Antibody variants against an archaeal flagella cluster protein

This site on the archaeal flagella cluster protein sets an aspartate-rich turn beside hydrophobic side chains, scattered basic residues and a loop with exposed backbone. A binder has to cover the greasy surface while compensating the polar groups for the water it displaces.

Target sequence: MTGFDLRGERHRLKQLTDDGDAKLFENRAGVPCPVCGERFARLFVAERESVSFPENDGSRFCLLRDGASVHLFRH

Starting antibody Fv: VH: QVQLVQSGAEVKKPGASVKVSCKASGYTFTDHVINWMRQAPGQGLEWMGWIRPNNGRTTYADKFQGRVTFTLDTSISTAYMELSRLRSDDTAVYYCARKIMLIPFAGFDKWGQGTLVTVSS VL: DVVMTQSPLSLPVTLGQPASISCRSSQSLVDLFGSNLLHWYLQKPGQSPQLLIYLASKRYWGVPDRFSGSGSGTDFTLKISRVEAEDVGVYYCMQTMQTPWTFGQGTKLEIK

Predicted complex (target, then binder):
Amino acid sequence: MTGFDLRGERHRLKQLTDDGDAKLFENRAGVPCPVCGERFARLFVAERESVSFPENDGSRFCLLRDGASVHLFRH
Amino acid sequence: QVQLVQSGAEVKKPGASVKVSCKASGYTFTDHVINWMRQAPGQGLEWMGWIRPNNGRTTYADKFQGRVTFTLDTSISTAYMELSRLRSDDTAVYYCARKIMLIPFAGFDKWGQGTLVTVSS
Amino acid sequence: DVVMTQSPLSLPVTLGQPASISCRSSQSLVDLFGSNLLHWYLQKPGQSPQLLIYLASKRYWGVPDRFSGSGSGTDFTLKISRVEAEDVGVYYCMQTMQTPWTFGQGTKLEIK
């Protein structure tokens, strides 16, 4: 895939929260991860050039850069 | 040094509209999302939504969708909240607050002093 | 909507003694990296709220270290190791895991 089309997949993901700088989605529809093709549980989309995560529980994630946005798929 | 200064108290009749201003100083206005909350007398806090100053994007809590509008004047570092078709249960202190920058979904680190809006017949 | 339930709603405390406030959510507040999207505010009499703790356990800049937050998932606690007169007010928890963002009912702390 040359990029992840959030608009095309929006109907299959549930937006949990949006704080104006980032969005969090839940993947209950089984959308495959565009990086590895496997299932993912959560999608994080940053709308800033940088964000800080004070916690990381060690679960695998895939990162996809799509223009000005960064998408993180938590598995 | 960081301040959010809100407009003064308002008394309105049912059916009217109110527009509350929130002027920011001491920081780069476009760096922080502005949230709006309200607090009815003797009661708790209620989130109304937010506006992102760098692009004007908004989100409104469903309860207020269709009655509330957030706007900006970035040339004077000011956010506005307008609530229409006022009812007596809209009587509350209205607050603006800025979200912590860079940490996703974090809380509000600076609040305005509040604006009392009284809706009475 | 995520319901936030605080206890107690009224908390009289002797000056210099510890205090503990509970906040429970109807749903898990854990995000994709293990952060708990739960924040604590103090509203002193006649003032606007001020941030004490964000992400369940992180003290905001300038908040005294006698304030601490803990908990995970659905159960959270704010502790004050030694209550001072300036700590009087109403304490609110708030979640940002799911819109609409919601607050607890508040816990009024008073010196007895």
């Amino acid at each position: 895939m040359t990029g992840f089309d959030l608009r095309g997949e929006r109907h299959r993901l549930k937006q949990l929260t949006d704080d104006g700088d980032a969005k969090l989605f839940e993947n209950r529809a089984g959308v495959p991860c565009p990086v590895c093709g496997e299932r993912f549980a959560r999608l994080f989309v940053a709308e800033r050039e940088s964000v800080s995560f004070p916690e990381n529980d060690g679960s695998r994630f895939c990162l996809l850069r799509d223009g000005a946005s960064v998408h993180l798929f938590r598995h | 040094q960081v301040q959010l200064v809100q407009s003064g108290a308002e008394v309105k009749k049912p059916g009217a509209s109110v527009k509350v201003s929130c002027k920011a100083s001491g920081y780069t206005f476009t760096d922080h999302v502005i949230n709006w909350m309200r607090q009815a007398p003797g009661q708790g806090l209620e989130w109304m939504g937010w506006i992102r100053p760098n692009n004007g994007r908004t989100t409104y809590a469903d309860k207020f969708q269709g009655r509330v509008t957030f706007t900006l004047d970035t040339s004077i570092s000011t956010a506005y909240m307008e609530l229409s078709r006022l009812r007596s249960d809209d009587t509350a202190v209205y607050y603006c607050a800025r979200k912590i920058m860079l940490i996703p979904f974090a809380g509000f680190d600076k609040w305005g002093q509040g604006t009392l809006v009284t809706v009475s017949s | 909507d995520v319901v936030m339930t605080q206890s107690p709603l009224s908390l009289p405390v002797t000056l210099g003694q510890p205090a503990s406030i509970s906040c429970r959510s109807s749903q898990s507040l854990v995000d994709l990296f293990g952060s708990n999207l739960l924040h604590w505010y103090l509203q002193k009499p006649g003032q606007s709220p001020q941030l004490l703790i964000y992400l369940a356990s992180k003290r905001y800049w300038g908040v005294p270290d006698r304030f601490s937050g803990s908990g995970s998932g659905t159960d959270f606690t704010l502790k004050i190791s030694r209550v001072e007169a300036e700590d009087v007010g109403v304490y609110y928890c708030m979640q940002t895991m799911q819109t609409p963002w919601t607050f607890g009912q508040g816990t009024k702390l008073e010196i007895k």

Binder residues are marked HC (heavy chain) or LC (light chain), unmarked residues are the target's, and numbering is sequential along each chain. All structures, and every verdict on whether an edit helps, hurts or leaves binding alone, are computed rather than measured. Each round edits the current lead, initially the starting design.

What happens with HC I103M/LC L32Y, in CDR-H3 and CDR-L1? Computed binding stays about level, and neither edit is kept. HC I103 rests against P54, whereas methionine only grazes D19 and S52. The LC tyrosine retains R42 and R74 but trades leucine's contacts with L24 and F44 for A41.

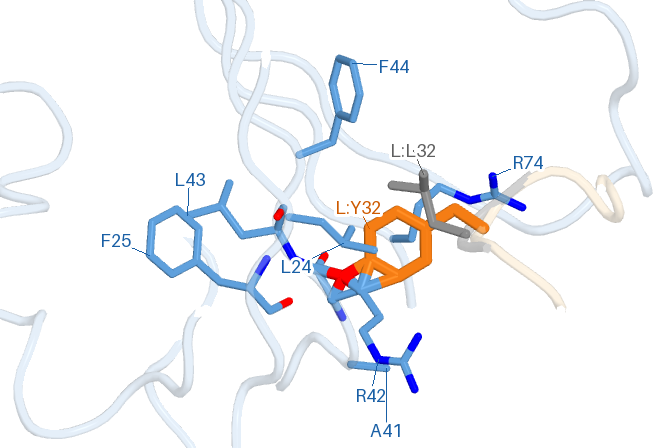
LC L32Y near L24, R42, F44 and R74, with the old side chain gray, the new one orange and target residues blue. These views use one predicted model apiece and draw its polar contacts as dashes; the text goes by what most predictions agree on, which may be fewer bonds.

How does LC Q98Y, in CDR-L3, fare? Computed binding goes up, and this variant becomes the current lead. Glutamine only brushes K14, L16 and T17, while tyrosine lies against L16. The ring probably covers that hydrophobic side chain better than a polar amide can.

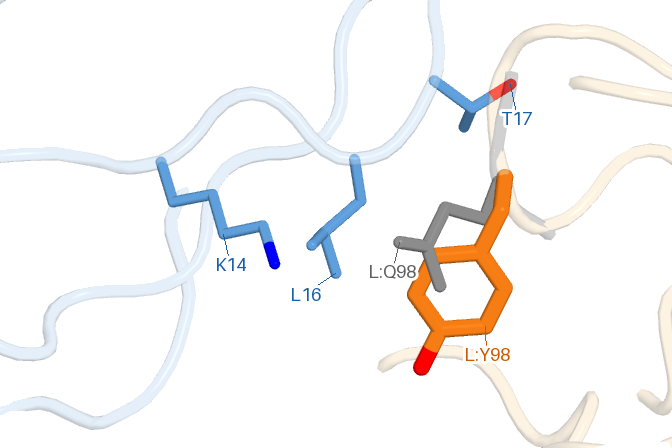
LC Q98Y beside K14, L16 and T17.

What follows from LC K58R, in CDR-L2? Predicted binding is essentially unchanged, so the current lead stands. Both side chains contact P54 and form a salt bridge with E55. Arginine adds a hydrogen bond to the P54 backbone, with no evident benefit here.

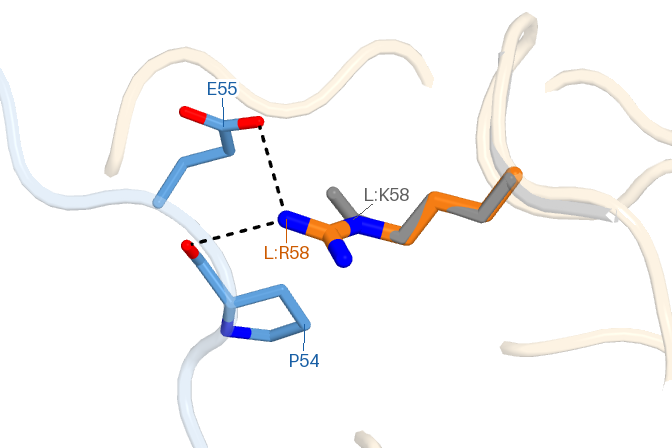
LC K58R with P54 and E55.

What does HC F105R/LC V30A, in CDR-H3 and CDR-L1, do? The pair is predicted to weaken binding and is dropped. HC F105 nestles among T17, D19, A22, K23, L24 and F44, and the LC V30 backbone hydrogen-bonds to R42. The variant cannot be placed reliably, so its contacts are unknown. A positive charge may sit poorly beside K23 and the nonpolar residues, but either edit could be responsible.

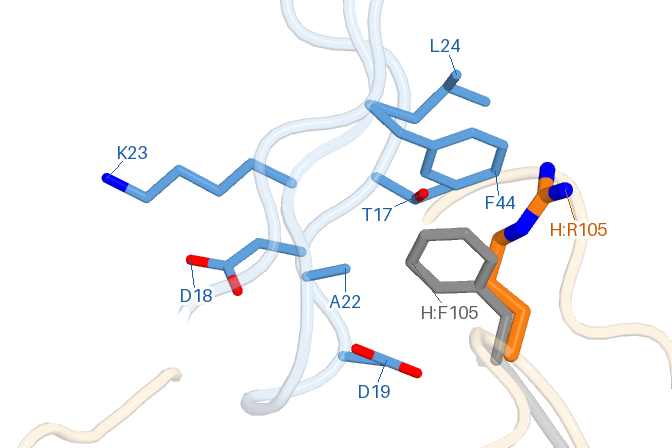
HC F105R among T17, D19, A22, K23, L24 and F44.

How does binding respond to HC W50T, in CDR-H2? Computed binding goes down, and tryptophan stays. Its broad ring covers the turn formed by D18, D19 and G20 and hydrogen-bonds to the D18 backbone. Threonine hardly reaches the turn, which probably explains the loss. HC T59 gains a hydrogen bond to D18, while HC K99 loses its salt bridge with D21.

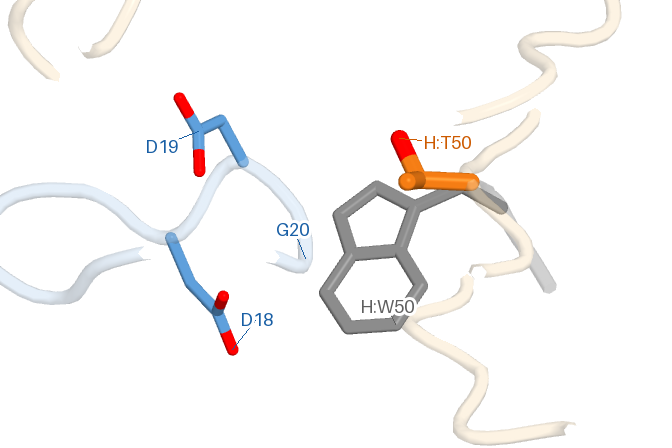
HC W50T beside D18, D19 and G20.

And what of HC W50Y? This variant is expected to bind about as well as the current lead, which it does not replace. Tyrosine covers the same turn and hydrogen-bonds to D18, although the salt bridges from HC R57 to D18 and HC K99 to D21 disappear. Set against threonine, it suggests that the position needs an aromatic face, perhaps with a hydrogen-bond donor.

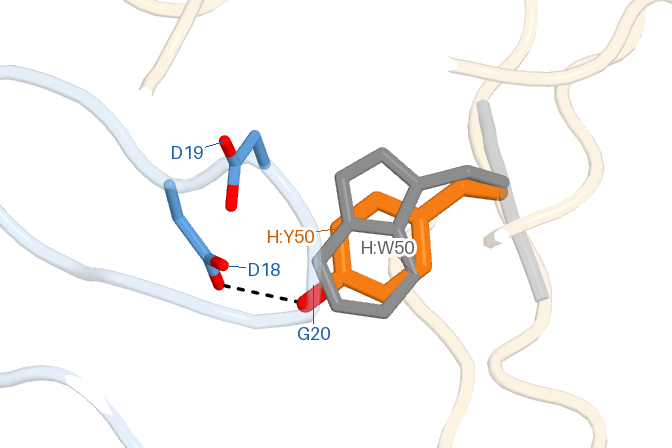
HC W50Y with D18, D19 and G20.

Where does HC F105K/LC T99Y, in CDR-H3 and CDR-L3, leave the design? It is far less likely to bind, by the model, and is set aside. No trustworthy structure emerges to show what becomes of the phenylalanine's pocket or the main-chain hydrogen bond between LC T99 and L16. The result again fits a poor tolerance for positive charge at HC 105, though the LC edit may contribute.

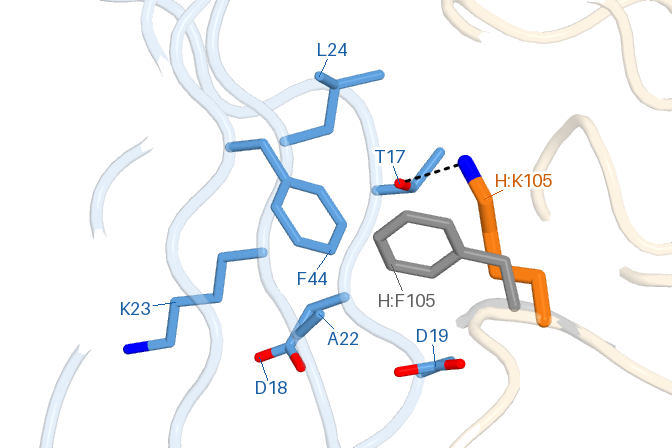
HC F105K amid T17, D19, A22, K23, L24 and F44.

What is the effect of HC F105E/LC D31E, in CDR-H3 and CDR-L1? Computed binding holds roughly steady, and the pair is not adopted. HC E105 keeps the T17 contact and a backbone hydrogen bond to D19 but gives up the ring's other packing. LC D31 skims L24 and R42, and its replacement skims only R42. The contacts do not explain why so much lost packing costs so little; the edits may offset each other.

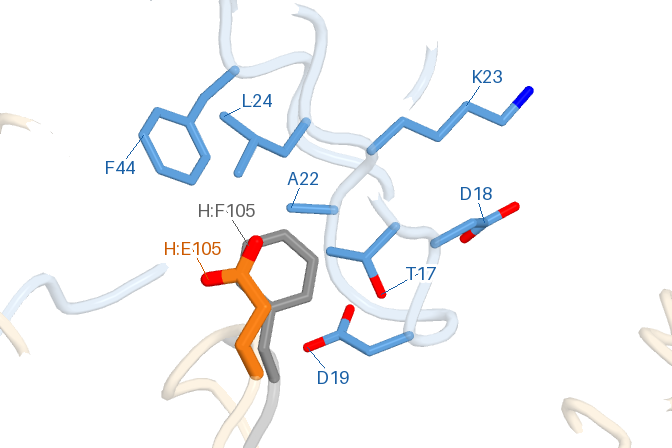
HC F105E near T17, D19, A22, K23, L24 and F44.

How does HC N54K/LC K58R, in CDR-H2 and CDR-L2, compare? It is expected to be a stronger binder, and both edits enter the current lead. LC R58 again adds a hydrogen bond to the P54 backbone. Since that edit alone makes no clear difference, HC N54K appears to matter, by itself or in combination. Neither asparagine nor lysine there holds a steady target contact, so the mechanism is unclear, though longer-range attraction to acidic residues is possible.

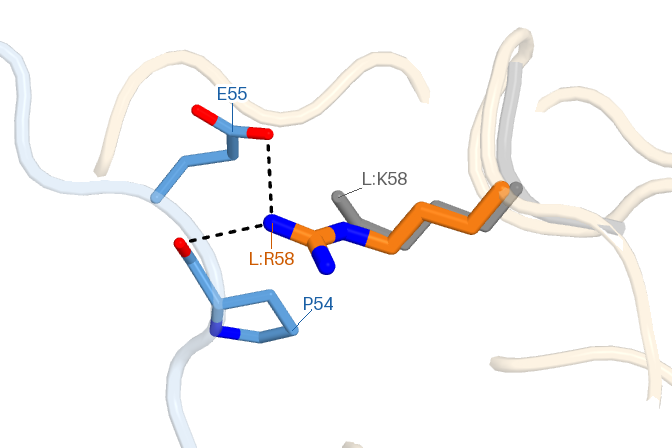
LC K58R next to P54 and E55.

What comes of HC F105Y/LC S35N, in CDR-H3 and CDR-L1? Predicted binding scarcely moves, and the current lead is retained. Tyrosine preserves most of phenylalanine's packing and hydrogen-bonds to the K23 backbone. Asparagine stays against E55, as serine does, and adds a bond to its backbone. Such new hydrogen bonds may merely repay the cost of removing water from polar groups.

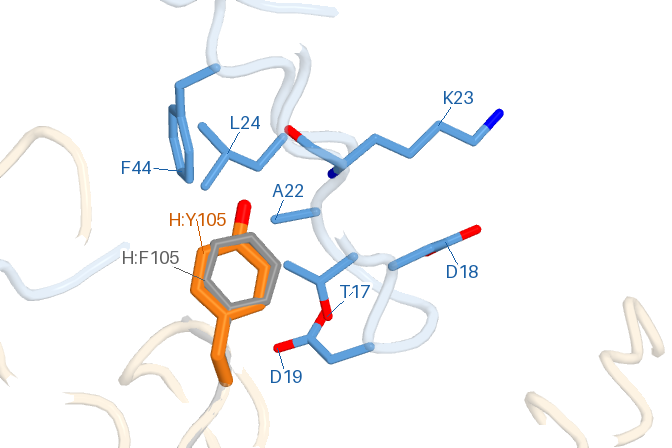
HC F105Y among T17, D19, A22, K23, L24 and F44.

Which way does LC R58K/LC W101R, in CDR-L2 and CDR-L3, go? Computed binding drops, and both edits are discarded. Lysine keeps the E55 salt bridge but loses the hydrogen bond to P54. Arginine at LC 101 hydrogen-bonds to T17, as tryptophan does, but no longer lies against D19. This round alone cannot apportion the loss.

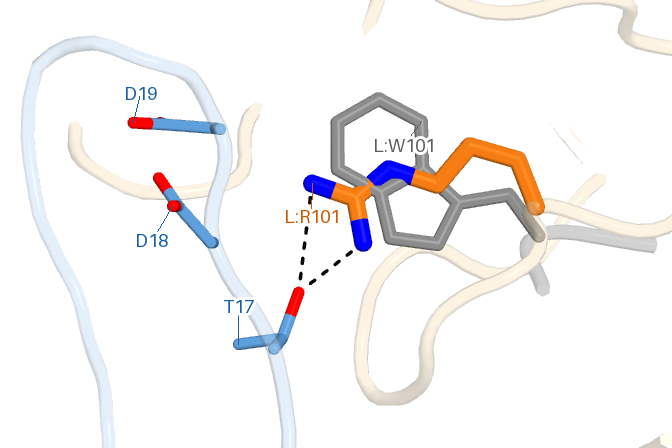
LC W101R beside T17, D18 and D19.

What does HC P104K do in CDR-H3? It is predicted to weaken binding, so proline remains. Proline fits against the hydrophobic group of F44, V51 and F53. Lysine keeps the phenylalanines but loses V51, and nearby HC M101 parts from R48. Bringing a charge to this patch and relaxing proline's constraint on the loop could both be costly.

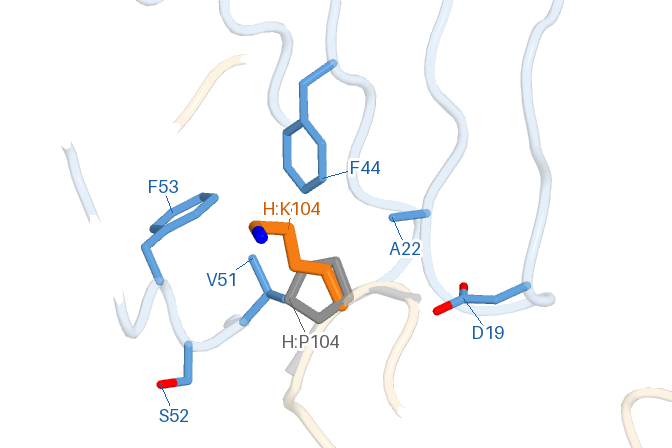
HC P104K near F44, V51 and F53.

How about HC P104M? This variant is expected to be a weaker binder and is not kept. Methionine holds on to F44 but shifts from V51 and F53 to D21 and A22, while HC I103 loses P54. Because an uncharged replacement also falls short, proline's compact shape and rigidity probably matter beyond simple hydrophobicity.

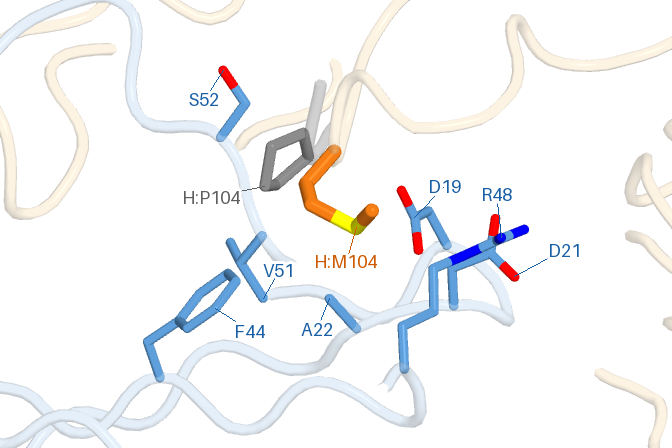
HC P104M with D21, A22, F44 and V51.

What happens with LC W101R on its own? The design is less likely to bind, by the model, and tryptophan is retained. The T17 hydrogen bond survives, but packing against D19 is again lost, and no salt bridge replaces it. This edit thus suffices to lower predicted binding, suggesting that a flat ring suits this spot better than a charge opposite to that of D19.

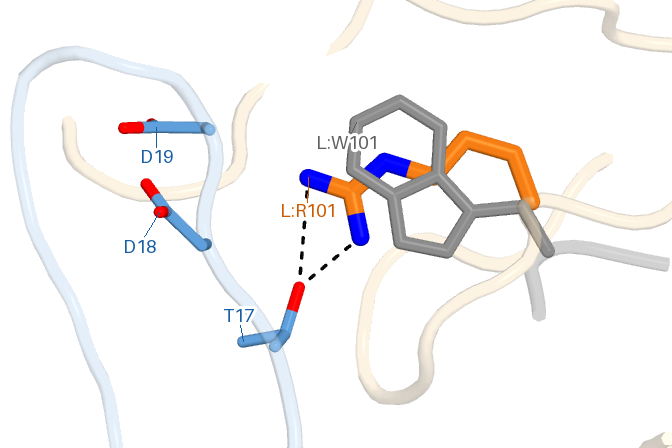
LC W101R with T17, D18 and D19.

What does LC D31E, in CDR-L1, do by itself? Computed binding goes up sharply, making this the current lead. The longer side chain keeps its charge and exchanges faint contacts with L24 and R42 for an equally faint one with F53. Its neighbours shift too: LC L32 moves from L24 to F53, and LC F33 gains S59 while losing a main-chain hydrogen bond with N56. The loop may seat better, though these small changes do not fully explain so large a gain. In hindsight, this edit may mask a cost of HC F105E in their pairing on an earlier lead.

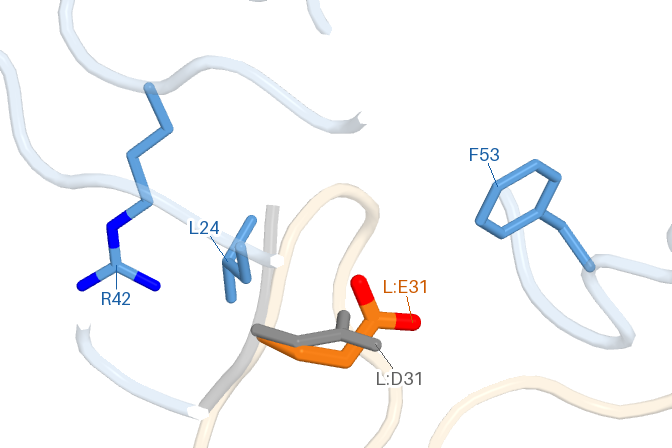
LC D31E near L24, R42 and F53.

The best design overall carries HC N54K/LC D31E/LC K58R/LC Q98Y. It is expected to be a far stronger binder than the start, and its interface is modelled with confidence.

Final sequence: VH: QVQLVQSGAEVKKPGASVKVSCKASGYTFTDHVINWMRQAPGQGLEWMGWIRPKNGRTTYADKFQGRVTFTLDTSISTAYMELSRLRSDDTAVYYCARKIMLIPFAGFDKWGQGTLVTVSS VL: DVVMTQSPLSLPVTLGQPASISCRSSQSLVELFGSNLLHWYLQKPGQSPQLLIYLASRRYWGVPDRFSGSGSGTDFTLKISRVEAEDVGVYYCMQTMYTPWTFGQGTKLEIK

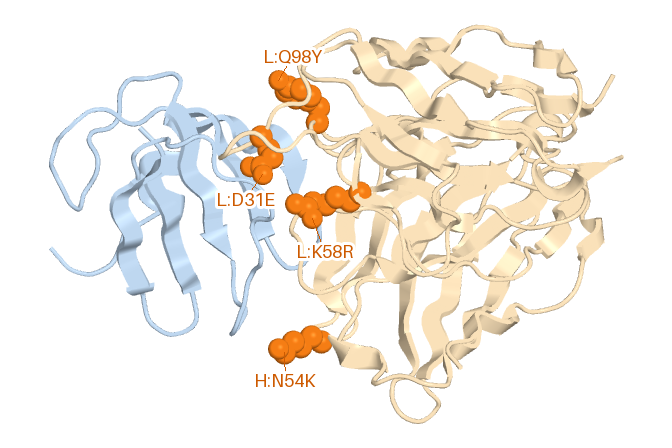
The final complex, with the target pale blue, the binder pale orange and side chains that differ from the start as orange spheres.

The predictions favor aromatic cover around the stretch from T17 to G20: tryptophan or tyrosine at HC 50 and tryptophan at LC 101. Around these rings, HC R57, HC K99 and HC R52 form salt bridges with D18, D19 and D21, respectively. The adjoining hydrophobic surface suits phenylalanine, or apparently tyrosine, at HC 105 and proline at HC 104, with LC L32 and LC F33 packing around F53 and R74.

At the edges, the predictions favor tyrosine at LC 98 against L16, glutamate over aspartate at LC 31, and lysine at HC 54 together with arginine at LC 58. They argue against a small side chain at HC 50, long flexible ones at HC 104, arginine at LC 101 and, on the evidence of paired edits only, positive charge at HC 105.